# Nanobody variants against a clostridial MPN domain-containing protein

An aspartate set among hydrophobic side chains marked the site modelled on the target, an MPN domain-containing protein from Clostridia. All structures and binding outcomes described here were computed, and none was measured.

Target sequence: MKIKEIPQSERPYEKLEMYGAQALSNAELLAIIIKNGTKEESSVMLAQKILSMQKSTQDSLRFLQDISIKEFMSIKGIGKVKTIQLLAVCELTKRISRPIKNFNVQIKSPQDVADLLINELKYEKREIVKVLMLNVKNNILKIQDIALGGTSFAVFEIKDVLKEAIKIGAPKIILVHNHPSGDPTPSHDDIELTQKLEQVSKMLEIELLDHVVIGDGKYKSIFSMLNKNKGNLN

Starting nanobody: QLQLVESGGGLVQAGGSMRLSCAASGSDSGYYMGWHRQAPGKQRELVAAIRSGYIIYDDSVKGRFTISRDNTKNTVYLQMNSLKVEDTAVYYCARTDSGTSDDYSYWGQGTQVTVSS

Folding the sequences together gives this model.
């Protein structure tokens, strides 16, 4: 069994290319990172030795973040270059896992939306549409820019607003856009689209809490404006 | 059928404080609930509303009034501070039917708030 060629579909590089990264074992993923083996051992065999440094019965790769340079290099066949490659991947994983900058902002009012976004949006020369995706506690999960088919709000599609909220499982959204004129007064089209979005989002169990229009140092809440016009006891 | 019961109105001096309560007879998440007011000779206007922890105030009451909700009691509160004579009105508890803030279908009987100078 010393020198037998592995079928192409079983080699880590080819397996990833054919079936995607999710098809690979932890050892196969690590084998790709360290690139090659030695005369005596394949890259997969070296990767298995790295995984064997874990003493826990949990199936977790988190232990890799606690391994020192000296500990990695104690494995025969793992030298300075392979150790540097492993440390670089661990650092990238830490950075990928860092929260998005706005993660802990809680939104409880139109003023909170304006405080977050008005300085970014007030001088913009084009309409920019943003969707704030919120958890059940109204903390921001994600802020997504919505691509427009032109320079006006009227060309965006409701599905583009909702698709990311569905993907991440956000129970609540707030729609935001700016008026380059600096006047935050909602247009008829802004109101009509807001009401349609509210109906569709409700069907998907996604609460549309508001639509906020941002001008030059000013804002308008469409839901506040719509509330002002109601008071009928019929 | 949903019922809204207001309490807490009355007479108060300018600069004083008052707390209104609105108890709902049923569970109702996902809708705006809050207060509108009607002064003599004026149209009914929004004071404050709350939905899922998101709060809307009329500009005339920002910084003076605070709306809150106790979900365990299905009760919405309006804490009114620094009251002005202009705040004199009948205050109605209301709830939306469709989740939008503009579609109030359920109303209480109203409670009089009178602010004297």
């Amino acid at each position: 069994m010393k020198i037998k060629e592995i079928p192409q579909s079983e080699r880590p590089y080819e397996k990833l290319e054919m079936y995607g990264a999710q098809a690979l074992s932890n050892a196969e993923l690590l084998a790709i990172i360290i690139k090659n083996g030695t005369k005596e051992e394949s890259s997969v065999m070296l990767a298995q030795k790295i995984l064997s440094m874990q003493k826990s019965t949990q199936d977790s790769l988190r232990f890799l973040q606690d391994i020192s340079i000296k500990e990695f290099m104690s494995i025969k066949g793992i030298g300075k270059v392979k150790t540097i490659q492993l440390l670089a991947v661990c650092e990238l994983t830490k950075r990928i896992s860092r929260p998005i900058k706005n993660f802990n902002v809680q939104i409880k009012s139109p003023q909170d939306v304006a405080d977050l976004l008005i300085n970014e949006l007030k001088y913009e020369k084009r309409e920019i549409v943003k969707v704030l995706m919120l958890n059940v506690k109204n903390n921001i999960l994600k802020i997504q820019d919505i691509a427009l088919g032109g320079t006006s709000f009227a060309v965006f599609e409701i599905k583009d607003v909702l698709k990311e909220a569905i993907k991440i499982g956000a129970p609540k959204i707030i729609l935001v856009h700016n008026h380059p004129s600096g006047d935050p007064t909602p247009s008829h089209d802004d109101i009509e689209l807001t009401q349609k979005l509210e109906q569709v989002s409700k069907m998907l169990e996604i609460e549309l809490l508001d639509h906020v229009v941002i001008g030059d140092g000013k804002y308008k809440s469409i839901f506040s404006m719509l509330n002002k016009n109601k008071g009928n006891l019929n | 059928q949903l019922q809204l019961v207001e309490s807490g109105g009355g007479l108060v001096q300018a600069g004083g404080s008052m707390r209104l309560s609105c108890a709902a007879s049923g569970s109702d998440s996902g809708y705006y609930m809050g207060w509108h007011r009607q002064a003599p000779g004026k149209q009914r206007e929004l004071v404050a509303a709350i939905r899922s922890g998101y709060i809307i105030y009329d500009d005339s009451v920002k910084g003076r009034f605070t709306i809150s909700r106790d979900n365990t009691k299905n009760t919405v509160y309006l804490q009114m501070n620094s009251l002005k004579v202009e705040d004199t009105a009948v205050y109605y508890c209301a709830r939306t039917d469709s989740g939008t803030s503009d579609d109030y279908s359920y109303w209480g009987q109203g409670t009089q708030v009178t602010v004297s100078s």

Residues are numbered sequentially along each chain, without an antibody scheme. In the starting model, binder Tyr54 hydrogen-bonded to that aspartate, Asp210, while CDR3 lay against helical target residues including Gln195, Glu198 and Phe223. Each design was made from, and compared with, the best one so far, called the incumbent.

## The CDR loops around target Glu207 and Phe223

Gly53→Trp/Ser101→Asn came out far behind the starting nanobody in the prediction. Binder Gly53 had only grazed target Lys108 and Asn138, while Ser101 had rested on target Phe223 and made a backbone hydrogen bond to Asn227. The design could not be placed reliably. A large indole may have crowded CDR2, but neither swap was tested alone.

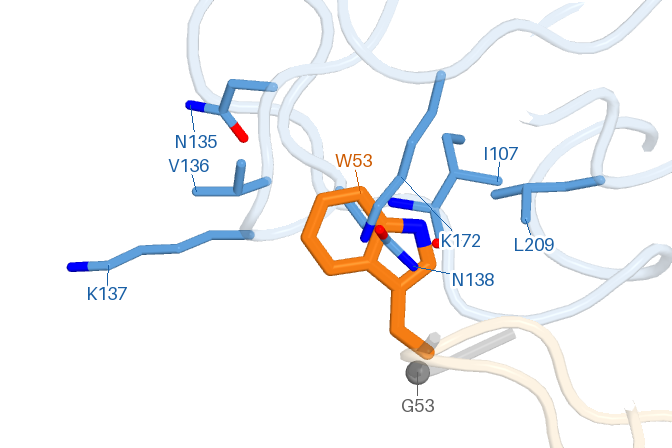
Gly53→Trp on the earlier pose, with the old residue gray, the new one orange and target residues, including Asn138 and Lys172, blue. Only one of the repeated predictions is pictured each time, with dashes for its possible hydrogen bonds; some don't hold up in repeat predictions, and the text doesn't count them.

Gly30→Ile/Asp102→Gly was predicted to bind far worse. Binder Gly30 had brushed target Glu207, and Asp102 had hydrogen-bonded to target Gln195 while lying against Leu226 and Lys230. No dependable complex emerged, so the cost could have come from added bulk in CDR1, the missing carboxylate in CDR3, or both.

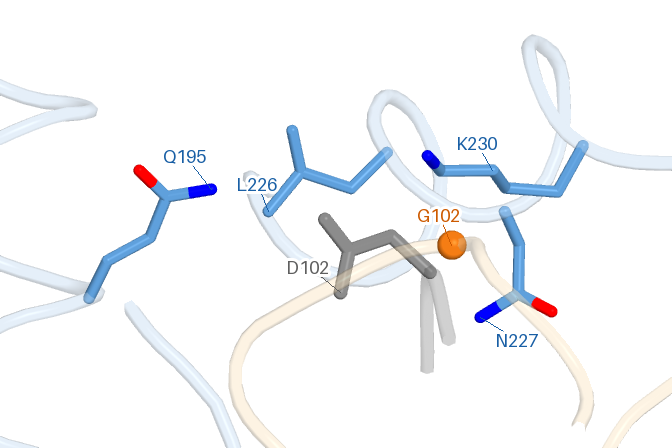
Asp102→Gly on the earlier pose, with target Gln195, Leu226, Asn227 and Lys230.

Ile56→His/Thr100→Val fell far behind in the prediction. Binder Ile56 had packed against target Phe223 and Ser224, and Thr100 against target Glu198. Histidine brought polarity to a largely nonpolar contact, while valine removed a hydroxyl near an acid. Either mismatch might explain why the design found no settled position.

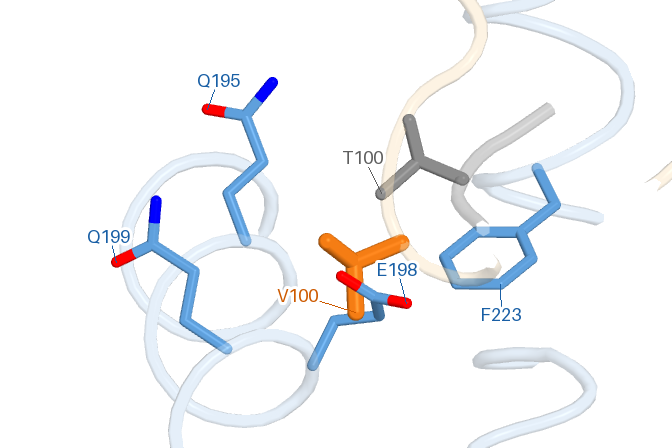
Thr100→Val on the earlier pose, with target Gln195, Glu198, Gln199 and Phe223.

The single swap Ser52→Pro made predicted binding far worse and left the placement uncertain. Binder Ser52 had hydrogen-bonded to target Glu207 and, through its backbone, to Asn138 and Lys172. Proline has neither a hydroxyl nor an amide hydrogen, and it restricts the backbone, so it probably could not sustain this network.

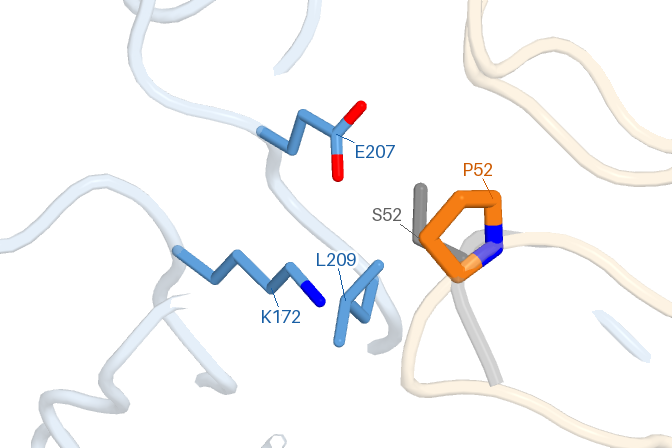
Ser52→Pro on the earlier pose, with target Lys172, Glu207 and Leu209.

## CDR2 at target Lys108, and CDR3 along the helices

Ile55→Thr/Ser105→Asp came out far ahead in the prediction and became the incumbent. Binder Thr55 kept the backbone-to-backbone hydrogen bond with target Lys108 and added a side-chain bond to that residue's backbone, which isoleucine cannot make. Binder position 105 had no steady target contact before or after.

Elsewhere, binder Ser98 and Gly99 gained hydrogen bonds to target Glu198, and Arg44 gained one to target Asn232, while the losses included the bond from binder Asp102 to target Gln195. The new hydroxyl offered the most direct explanation, although the two swaps were not separated.

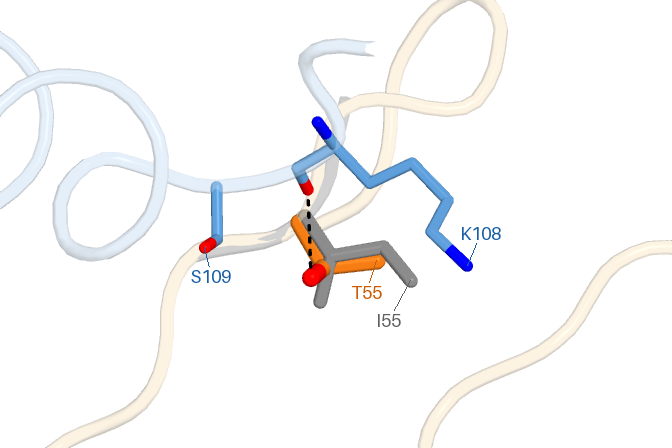
Ile55→Thr beside target Lys108 and Ser109.

Against this new incumbent, Tyr54→Pro/Gly99→Arg was predicted to bind far worse. Besides bonding to target Asp210, binder Tyr54 had nestled against the target's Ile107 to Pro110 stretch, Ile174 and Leu209. The backbone of binder Gly99 had bonded to target Glu198. Proline probably left the tyrosine's pocket unfilled, and arginine may have crowded CDR3, but there was no reliable pose to inspect.

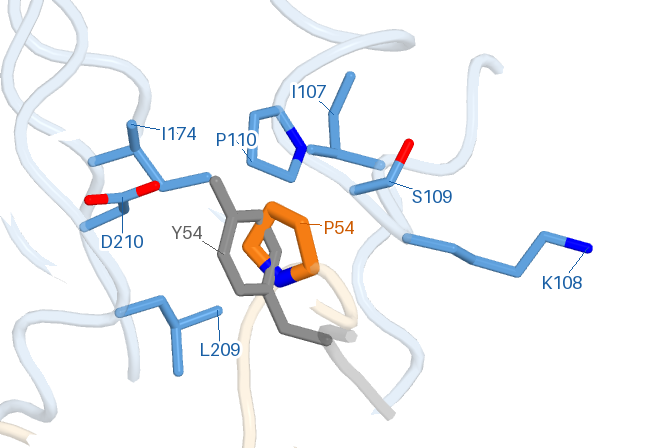
Tyr54→Pro on the earlier pose, with target Ile107 to Pro110, Ile174, Leu209 and Asp210.

The prediction put Asp97→Trp/Asp103→Glu far behind, with no trustworthy arrangement of the complex. Binder Asp97 had made a backbone hydrogen bond to target Lys202, and Asp103 had bonded to the backbone of target Gly231. Replacing an acid near a lysine with a bulky ring was the more drastic change, though the longer glutamate could also have misplaced a bond.

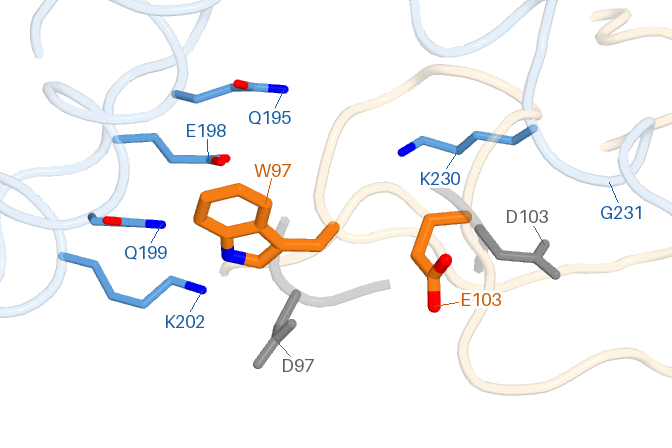
Asp97→Trp/Asp103→Glu on the earlier pose, with target residues including Glu198, Lys202, Lys230 and Gly231.

Thr96→Gly was predicted to bind better and was carried forward with Thr55 and Asp105. Neither residue at binder position 96 touched the target steadily, so the effect was presumably indirect, perhaps through a more flexible base for CDR3. Binder Leu46 gained a backbone pairing with target Lys228, Arg51 a salt bridge with target Glu207, and Ile56 a contact with target Pro110. In exchange, binder Tyr32, Ser101 and Asp103 each lost a hydrogen bond.

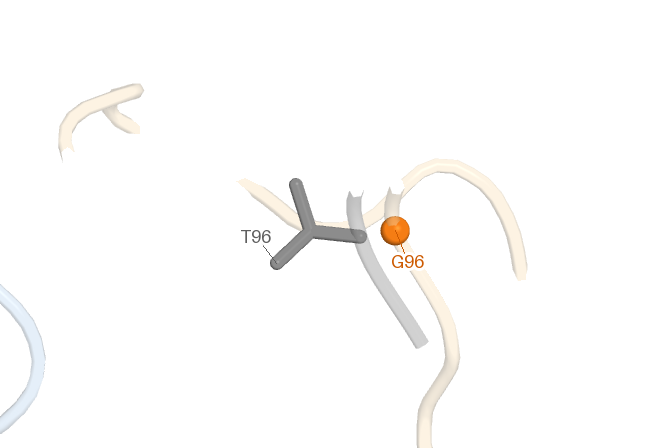
Thr96→Gly, with no target residue near enough to be drawn.

## The binder's tyrosines and the CDR3 contact with target Glu198

Tyr104→Leu came out far behind the Gly96 incumbent in the prediction. Leucine lay against target Lys230 just as tyrosine had, so the local contacts did not explain the result. Among several gains and losses elsewhere, binder Arg51 acquired a salt bridge with target Glu198 and Asp97 lost one with target Lys202. The aromatic ring may have helped hold CDR3 in shape.

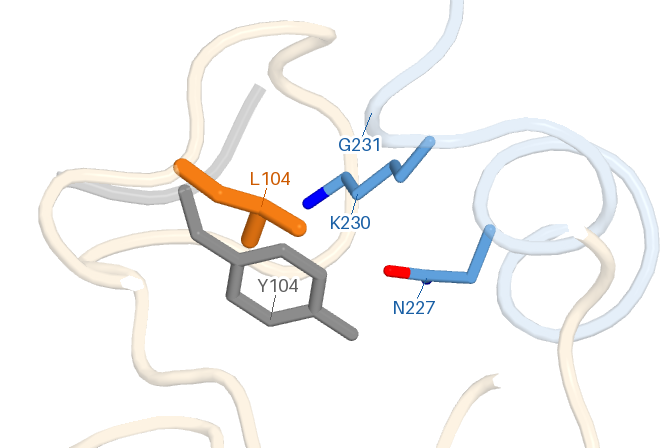
Tyr104→Leu beside target Asn227, Lys230 and Gly231.

With Tyr32→Glu, predicted binding was far worse. The binder's tyrosine had packed against target Phe223, whereas glutamate hydrogen-bonded to target Asn227. The nanobody shifted, and its framework residues Arg44 and Leu46 lost their backbone bonds to target Asn232 and Lys228. A new polar contact apparently could not replace the packing of two aromatic rings.

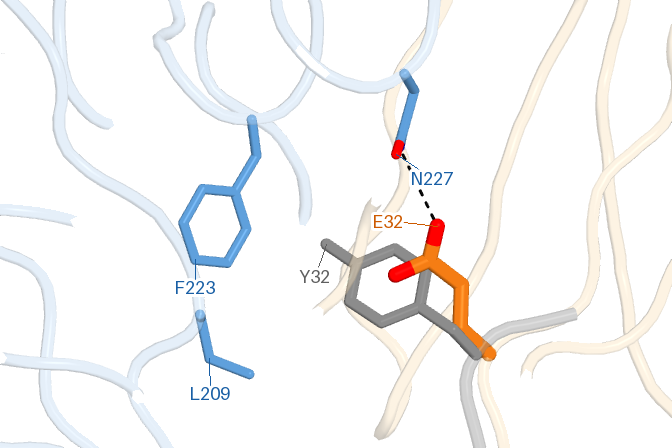
Tyr32→Glu beside target Leu209, Phe223 and Asn227.

Tyr54→Asp landed far behind in the prediction and gave no reliable pose. The swap removed the ring that had fitted among target Ile107, Pro110, Ile174 and Leu209, along with the hydroxyl available to Asp210. A short carboxylate would probably be costly to bury there, especially next to another acid.

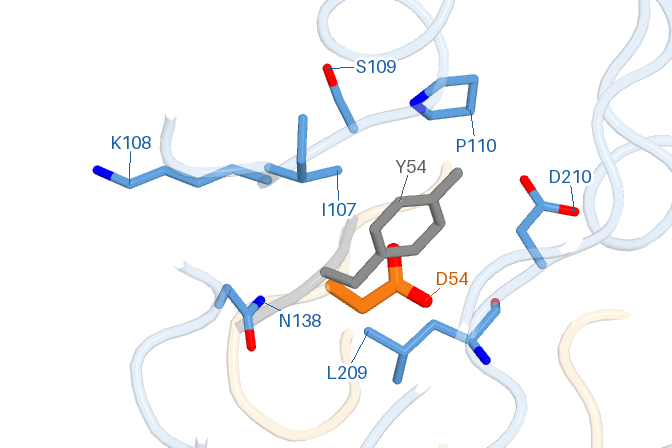
Tyr54→Asp on the earlier pose, with target residues including Ile107, Pro110, Leu209 and Asp210.

Gly99→Glu/Thr100→Arg was predicted to bind far worse. In the incumbent, both binder residues had hydrogen-bonded to target Glu198, Gly99 had also bonded to target Asn227, and Thr100 had fitted among target Gln195, Phe223 and Leu226. Afterwards, Glu99 only skimmed target Lys202 and Arg100 held no steady contact. Despite some new bonds elsewhere, this close-fitting segment seemed unable to accommodate the pair of long, charged side chains.

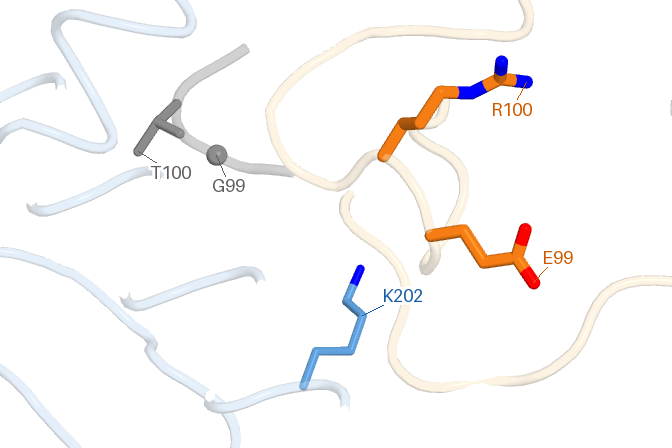
Gly99→Glu/Thr100→Arg near target Lys202, with the old binder laid onto the new pose.

Tyr54→Leu trailed the incumbent by a wide margin in the prediction and could not be positioned with confidence. Leucine is nonpolar, like target Ile174 and Leu209, but lacks tyrosine's reach, flat face and ability to bond with target Asp210. Together with the aspartate design, this suggested that neither polarity nor hydrophobicity alone satisfied the pocket.

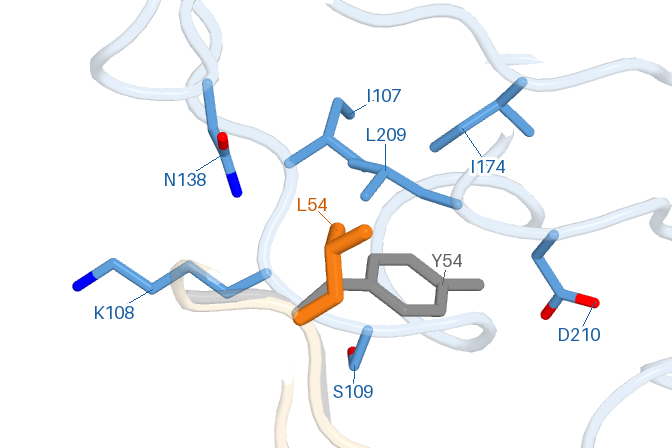
Tyr54→Leu on the earlier pose, with target residues including Ile107, Ile174, Leu209 and Asp210.

## The CDR2 backbone and the salt bridges

Thr55→Lys was predicted to bind far worse. Threonine had made two hydrogen bonds to the backbone of target Lys108, whereas the new lysine made no lasting contact. The salt bridge from binder Asp58 to target Lys228 also disappeared, as did the packing of binder Ile56 against target Phe223. Because isoleucine had kept the backbone pairing without a hydroxyl, lysine's length or its charge near target Lys108 probably added to the damage.

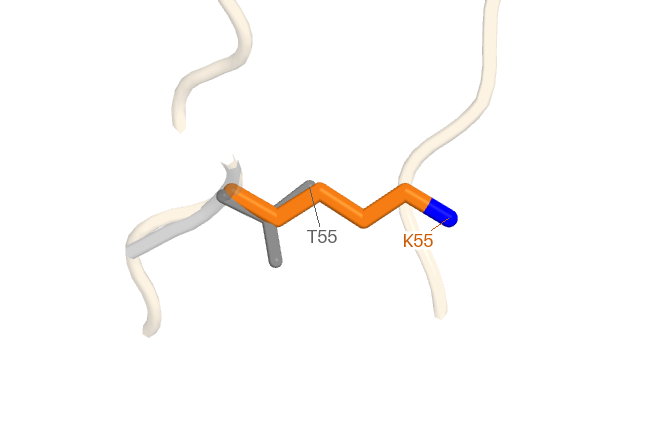
Thr55→Lys, with the old binder laid onto the new pose and no target residue near enough to be drawn.

Gly53→Gln/Tyr54→Leu came out far behind in the prediction. The nanobody adopted a different pose, in which Gln53 and Leu54 merely grazed target Glu205 and Leu204, respectively, and position 54 no longer reached the pocket at target Asp210. The leucine swap had already been very costly alone, so the effect of glutamine remained unclear.

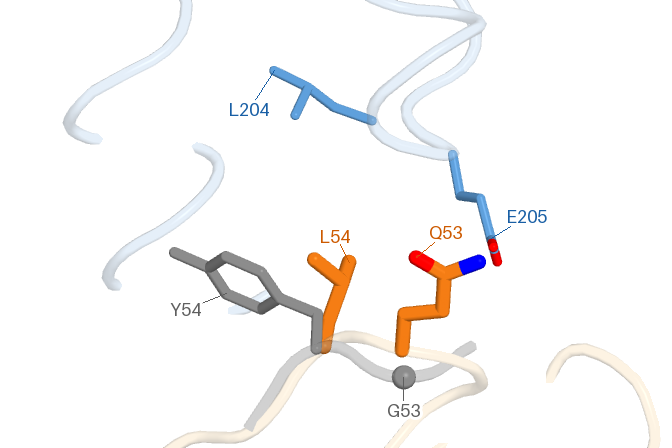
Gly53→Gln/Tyr54→Leu near target Leu204 and Glu205, with the old binder laid onto the new pose.

For Met33→Glu/Asp97→Trp, predicted binding was far worse and the placement unresolved. Binder Met33 had made no steady target contact, but Asp97 had engaged target Lys202 through packing, a backbone hydrogen bond and a salt bridge. Tryptophan cannot form that charge pair. Both designs carrying it fared poorly, although each included a second swap that may have contributed.

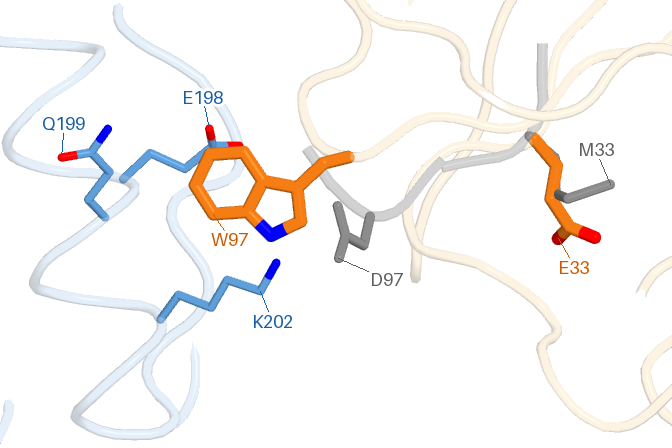
Met33→Glu/Asp97→Trp on the earlier pose, with target Glu198, Gln199 and Lys202.

Arg51→Ser/Tyr104→Thr fell far behind in the prediction and yielded no convincing complex. Binder Arg51 had formed a salt bridge with target Glu207, and Tyr104 had lain against target Lys230. Short, neutral serine could not replace the bridge, but the earlier leucine swap at position 104 suggested that losing the ring could also have been enough.

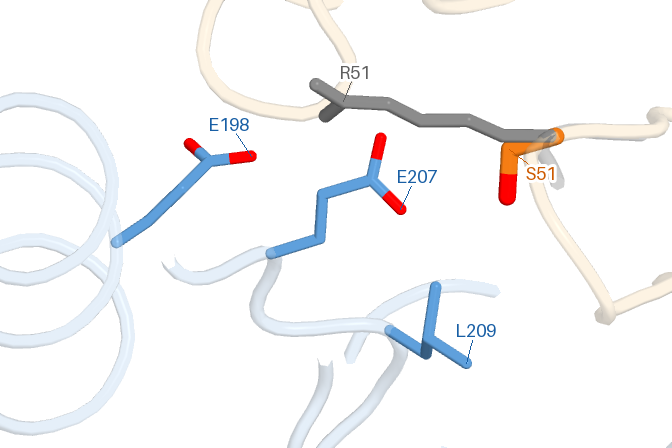
Arg51→Ser on the earlier pose, with target Glu198, Glu207 and Leu209.

## The interface as a whole

The best design overall carried Ile55→Thr/Thr96→Gly/Ser105→Asp. It came out far ahead of the starting nanobody in the prediction, and its interface was modelled with confidence.

Final nanobody: QLQLVESGGGLVQAGGSMRLSCAASGSDSGYYMGWHRQAPGKQRELVAAIRSGYTIYDDSVKGRFTISRDNTKNTVYLQMNSLKVEDTAVYYCARGDSGTSDDYDYWGQGTQVTVSS

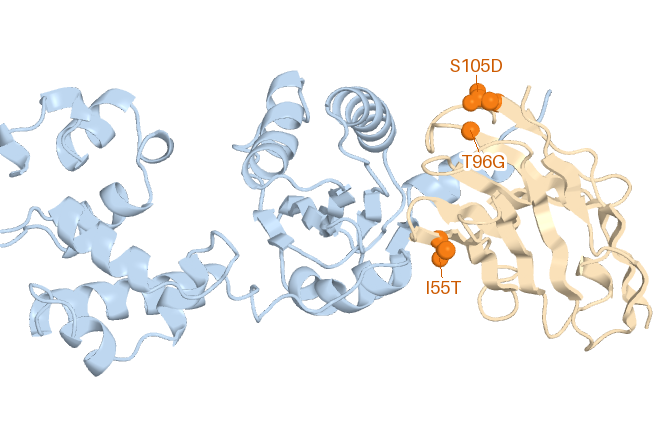
The final complex, with the target pale blue, the binder pale orange and the side chains that differ from the start as orange spheres.

In CDR2, the predictions favored tyrosine at binder position 54, filling the hydrophobic pocket and bonding to target Asp210. They favored small hydroxyl residues on either side, Ser52 facing target Glu207 and Thr55 facing the backbone of target Lys108. Binder Ile56 supplied nonpolar packing, and Arg51 and Asp58 paired with target Glu207 and Lys228, though none of these three was tested alone.

Beyond CDR2, the predictions favored aromatic rings at binder positions 32 and 104, against target Phe223 and Lys230, and glycine over threonine at 96. Paired swaps gave weaker support for an acid at 97 facing target Lys202, and for compact residues at 99 and 100 against target Glu198. The binder changes to avoid, by these predictions, were proline at 52, lysine at 55, replacing the ring at 32, 54 or 104 with an acid or an aliphatic chain, and probably adding bulk at the glycines in positions 53 and 99.